Interviewer: What surface does this nanobody cover?

Designer: A patch of loops and adjoining helix on a polymerase beta nucleotidyltransferase domain-containing protein from Pseudomonadota, where charged side chains accompany a proline and a phenylalanine. Every structure and outcome here is computed rather than measured.

Interviewer: The target sequence is: MQRIDPRDREEIVRILAPLAQRHQAIVYLFGSRARGDARRTSDIDLAVRAAMPIPADTLAEAKQALEDSRVPFRVDLVDYETAASELRQAIDAEGVAWIG

The starting binder, numbered sequentially rather than by an antibody scheme, is: QLQLVETGGGLVKPGGSLRLSCVVSGFTIDRLAMAWVRQAPGKELEWVSSIDVSEGSTYYEDSVKGRFTISTDNAKNTLYLQMSSLKPEDTAVYYCARARYDNYDDISSMSHWGQGTQVTVSS

The first round changes S to E at position 54, in CDR2, where serine just grazes target R40. I claim this makes a better binder. Agree?

Designer: Agree, it is predicted to bind better, and becomes the reference, the design we build on and compare against. E54 lies against R40 and forms a salt bridge, so the extra reach probably helps.

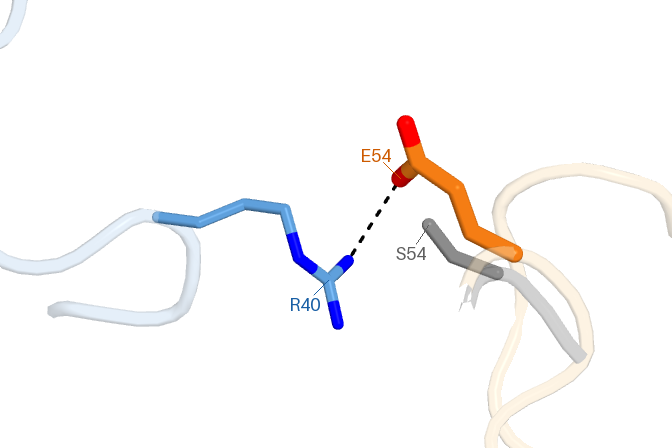
S to E at position 54 beside target R40, with the old side chain gray, the new one orange and target residues blue. Dashes in these pictures mark polar contacts in a single prediction; the text goes by what most predictions agree on, which may be fewer bonds.

Interviewer: In CDR3, D102 pairs with target R74 but sits near the like-charged D43. How does D to L at position 102 affect recognition?

Designer: Predicted recognition suffers badly. No reliable binding arrangement emerges, so I can only infer that leucine suits this charged spot poorly.

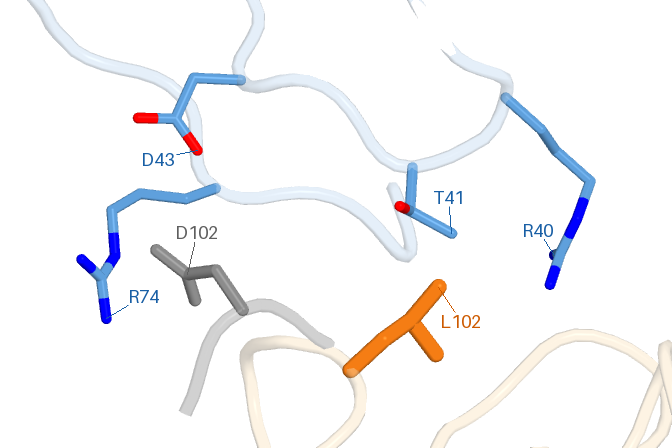
D to L at position 102, overlaid on the earlier pose, near target D43 and R74.

Interviewer: Categorise a pair: E to L at position 54, beside target R40, and R to F at position 98, a CDR3 residue that hydrogen-bonds to the target backbone at S69 and V71.

Designer: Strongly affinity-reducing, by prediction, with no dependable placement. Phenylalanine's side chain cannot make those hydrogen bonds, but either mutation could be responsible.

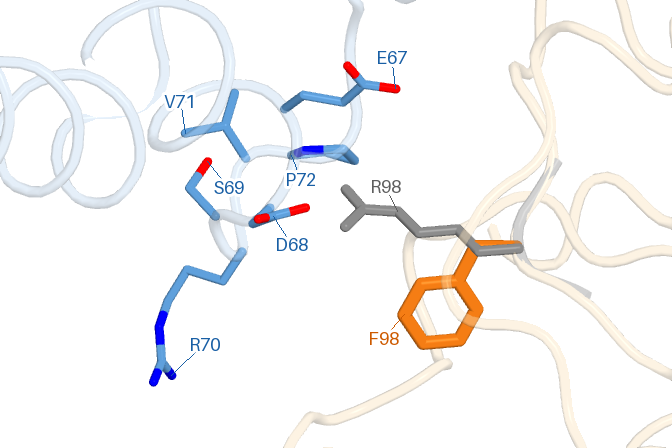
R to F at position 98, overlaid on the earlier pose, near target E67 through P72.

Interviewer: CDR2's E55 rests against target R40 in a salt bridge. Would E to Y at position 55 strengthen the grip?

Designer: No, the modelled grip is far weaker, and the binder's placement becomes uncertain. A bulky, neutral ring seems a poor substitute for the acid.

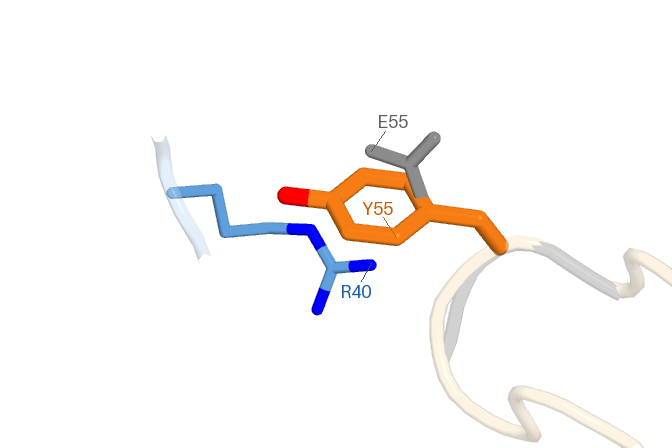
E to Y at position 55, overlaid on the earlier pose, beside target R40.

Interviewer: Take R to Y at position 100 with D to S at position 102. In CDR3, R100 bonds to target E67's side chain and backbone, while D102 pairs with target R74. Is the complex more or less stable?

Designer: More stable, as predicted, and both mutations enter the reference. Y100 lies against target P72, F73 and R74, and S102 hydrogen-bonds to D43. Target D68 gains contact with binder F27 and trades packing for a hydrogen bond with binder H112, while binder R98 loses its bond to S69. Aromatic packing and relief of charge repulsion may both contribute; I cannot separate them.

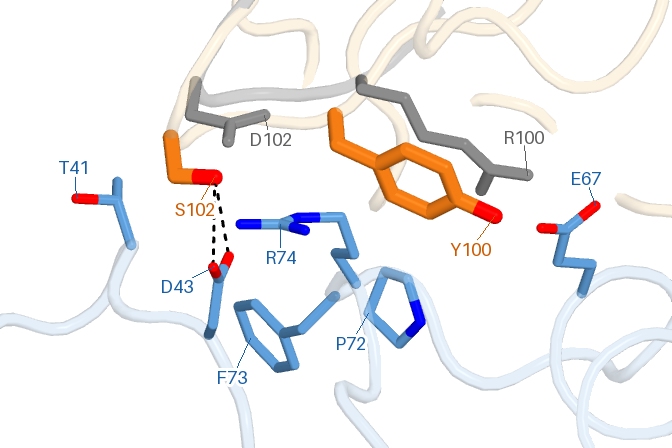
R to Y at position 100 and D to S at position 102, among target D43, E67, P72, F73 and R74.

Interviewer: E to V at position 54 removes a salt bridge to target R40. Keep, cut or indifferent?

Designer: Indifferent; predicted binding is about level, and the reference retains E54. Valine still leans on R40, suggesting that contact matters more than charge here.

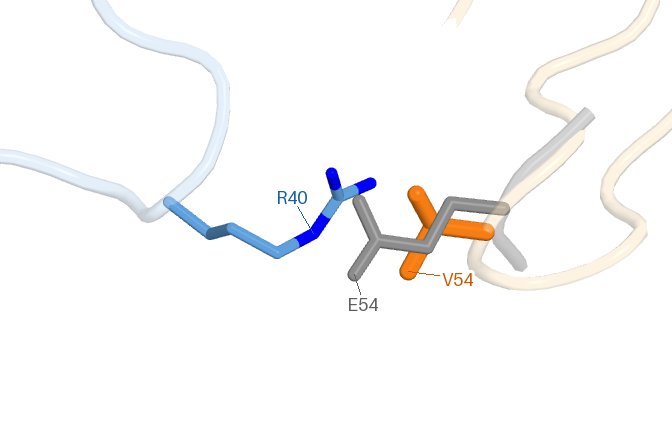
E to V at position 54, beside target R40.

Interviewer: CDR2's D52 also forms a salt bridge with target R40. Suppose I claim D to Y at position 52 improves the binder.

Designer: I disagree; it is predicted to bind worse. Tyrosine meets target T41, but binder E54 loses its hold on R40 and E55 its packing there. D52 may help organise the whole acidic cluster.

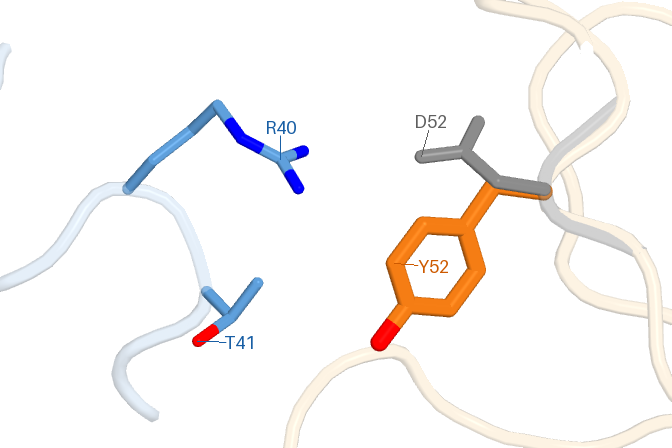
D to Y at position 52, with the old binder overlaid on the new pose, near target R40 and T41.

Interviewer: What happens to recognition with E to Q at position 55 and Y to A at position 101? E55 pairs with target R40, and CDR3's Y101 rests on target T41 and F73.

Designer: Computed recognition suffers. Q55 touches R40 without a salt bridge, and A101 reaches only T41. Either loss could outweigh binder R31's added contacts with target D5 and R7.

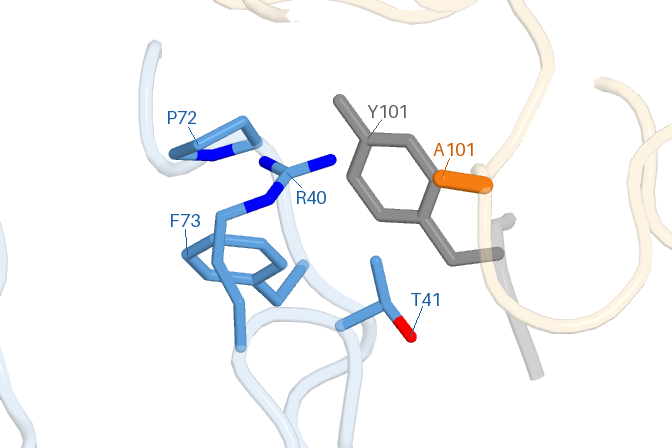
Y to A at position 101, near target T41, P72 and F73.

Interviewer: Categorise F to D at position 27 with H to S at position 112. CDR1's F27 covers target D68, S69 and R70, and CDR3's H112 hydrogen-bonds to D68.

Designer: Affinity-reducing, in the prediction. D27 touches R70 and forms a salt bridge, but S112 has no lasting partner. One new charge pair apparently cannot replace the broad packing and hydrogen bond together.

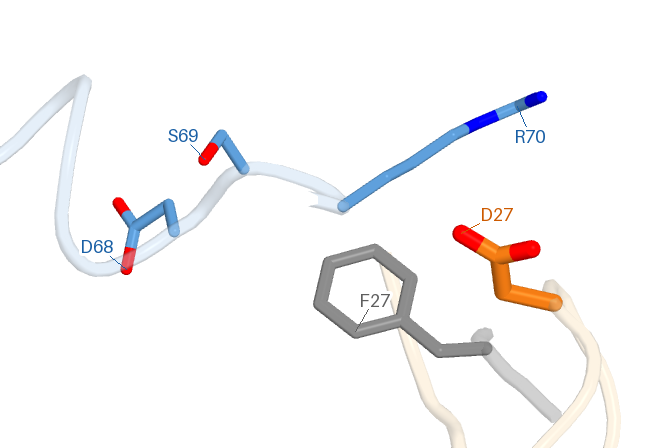
F to D at position 27, near target D68, S69 and R70.

Interviewer: Would E to G at position 54, replacing the glutamate lying against target R40, tighten the grip?

Designer: No, the predicted grip weakens. Glycine makes no consistent contact. Together with serine and valine, this suggests the position needs enough side chain to rest on R40.

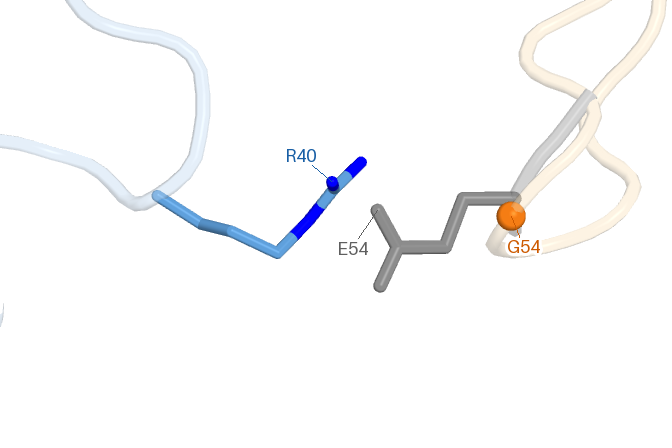
E to G at position 54, beside target R40.

Interviewer: Now E to S at position 54, a partner of target R40, with Y to R at position 101, which touches target T41 and F73. More or less stable?

Designer: Less stable, as modelled. R101 keeps those contacts and adds a backbone hydrogen bond to target P72, but brings positive charge near R40. S54 disengages and binder D52 loses its salt bridge. Despite gains elsewhere, the pair probably costs too much around R40.

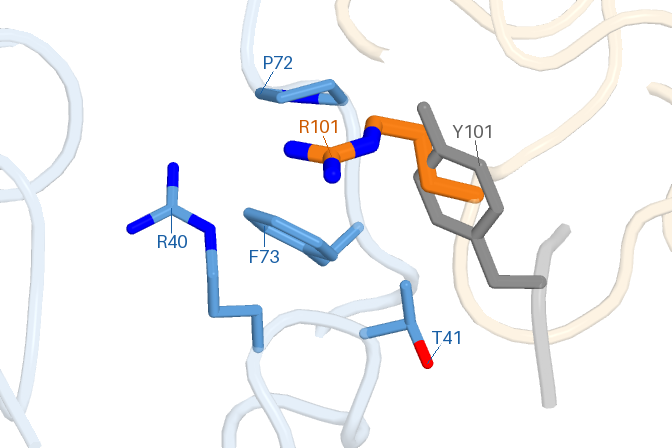
Y to R at position 101, near target R40, T41, P72 and F73.

Interviewer: CDR3's S111 only brushes target E67. Your call on S to Y at position 111?

Designer: Cut; predicted binding falls sharply, leaving no trustworthy arrangement. That light contact doesn't explain it, though there may be no room for a ring.

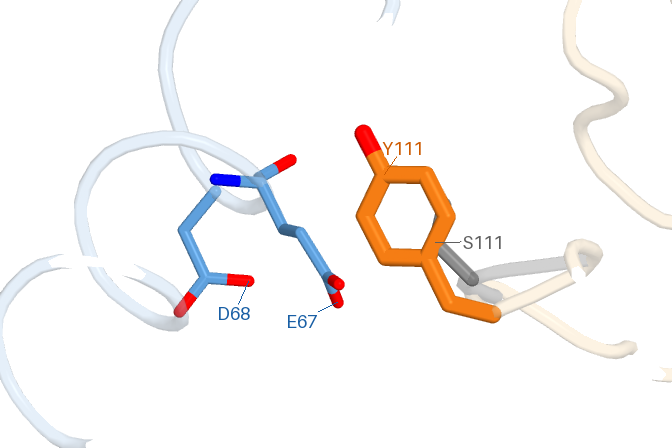
S to Y at position 111, overlaid on the earlier pose, near target E67 and D68.

Interviewer: CDR1's R31 pairs with target D8 and touches P72, close to the like-charged R7. My claim is that R to K at position 31 makes a better binder.

Designer: Disagree; it is predicted to bind far worse, with no convincing placement. Lysine keeps the charge, so arginine's flat, multiply hydrogen-bonding tip probably matters.

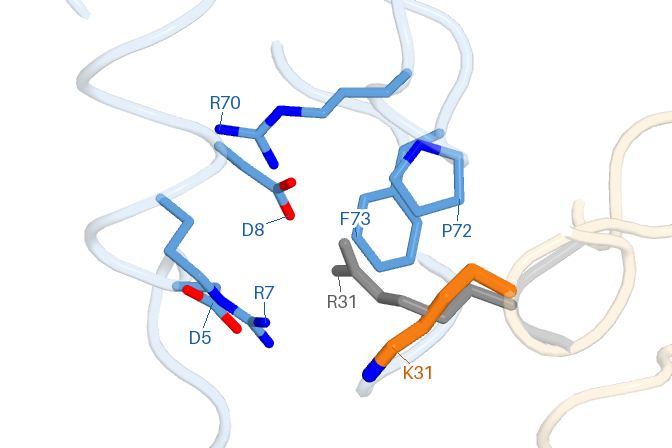
R to K at position 31, overlaid on the earlier pose, near target R7, D8 and P72.

Interviewer: Help me understand recognition after E to D at position 55, where glutamate both lies against target R40 and pairs with its charge.

Designer: Predicted recognition improves, and D55 joins the reference. The salt bridge stays while the packing goes. The contacts don't explain the gain, though a shorter acid may lose less freedom on binding.

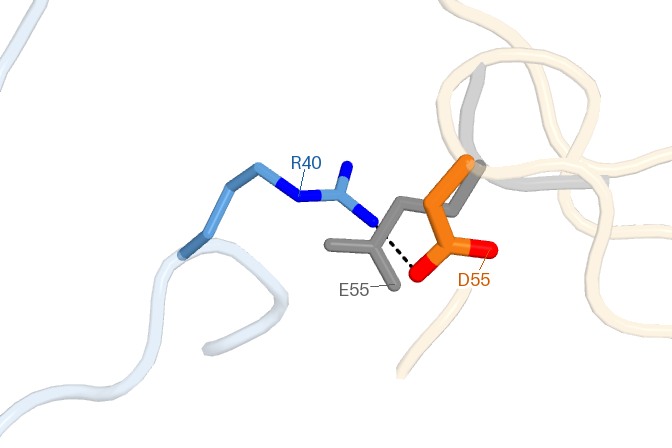
E to D at position 55, beside target R40.

Interviewer: How would you categorise T to P at position 28 with S to V at position 102? CDR1's T28 has no regular target partner, and S102 hydrogen-bonds to target D43.

Designer: Strongly affinity-reducing, as computed. P28 skims target R70, V102 touches target S42 instead of bonding to D43, and binder F27 loses target D68. Proline may distort its loop, valine lacks the hydroxyl, and either could matter.

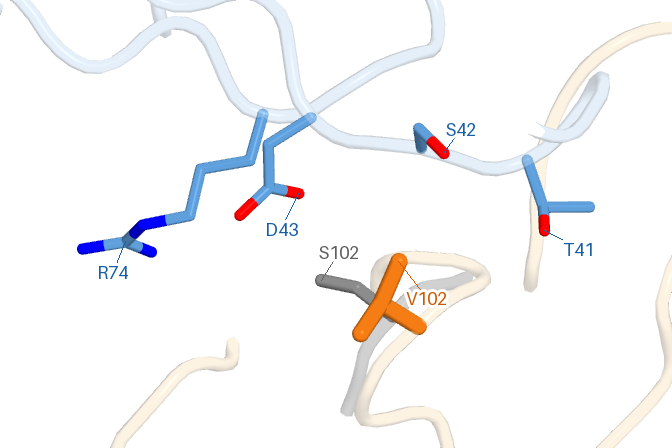
S to V at position 102, near target S42, D43 and R74.

Interviewer: CDR3's S109 makes no persistent target contact. Would S to D at position 109 strengthen the grip?

Designer: No, predicted binding stays roughly where it is, so the reference stands. D109 forms a salt bridge with target R74, perhaps only repaying the cost of shedding water.

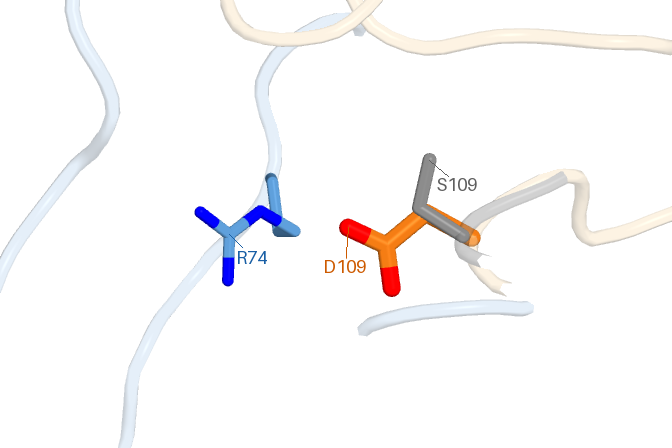
S to D at position 109, beside target R74.

Interviewer: Which design comes out best overall?

Designer: The one carrying E54, D55, Y100 and S102, predicted to bind far better than the start: QLQLVETGGGLVKPGGSLRLSCVVSGFTIDRLAMAWVRQAPGKELEWVSSIDVEDGSTYYEDSVKGRFTISTDNAKNTLYLQMSSLKPEDTAVYYCARAYYSNYDDISSMSHWGQGTQVTVSS

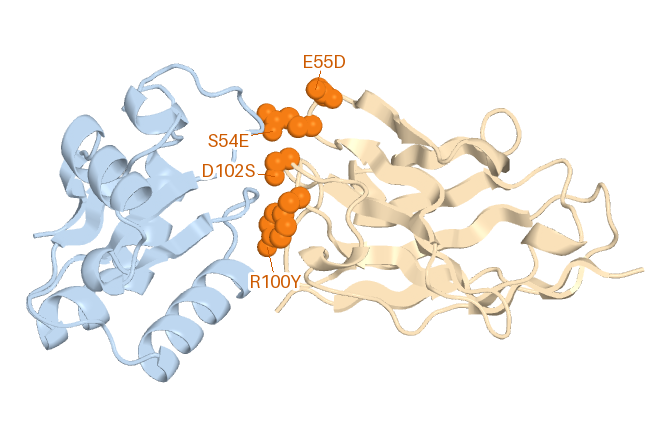
The final complex, with the target pale blue, the binder pale orange and side chains that differ from the start as orange spheres.

Interviewer: What does this target want from a binder?

Designer: The predictions favor a cluster around target R40: aspartates at binder positions 52 and 55, and glutamate or valine at 54. They favor arginine at 31, facing target D8 and P72, and a small serine at 111.

With support only from paired mutations, they also favor tyrosines at 100 and 101 around target F73, serine at 102 beside target D43, and binder F27, R98 and H112 along the target's D68 to V71 stretch.

They argue against tyrosine at 52, 55 or 111, glycine at 54, lysine at 31 and greasy side chains at 102. An extra salt bridge alone does not guarantee better predicted binding.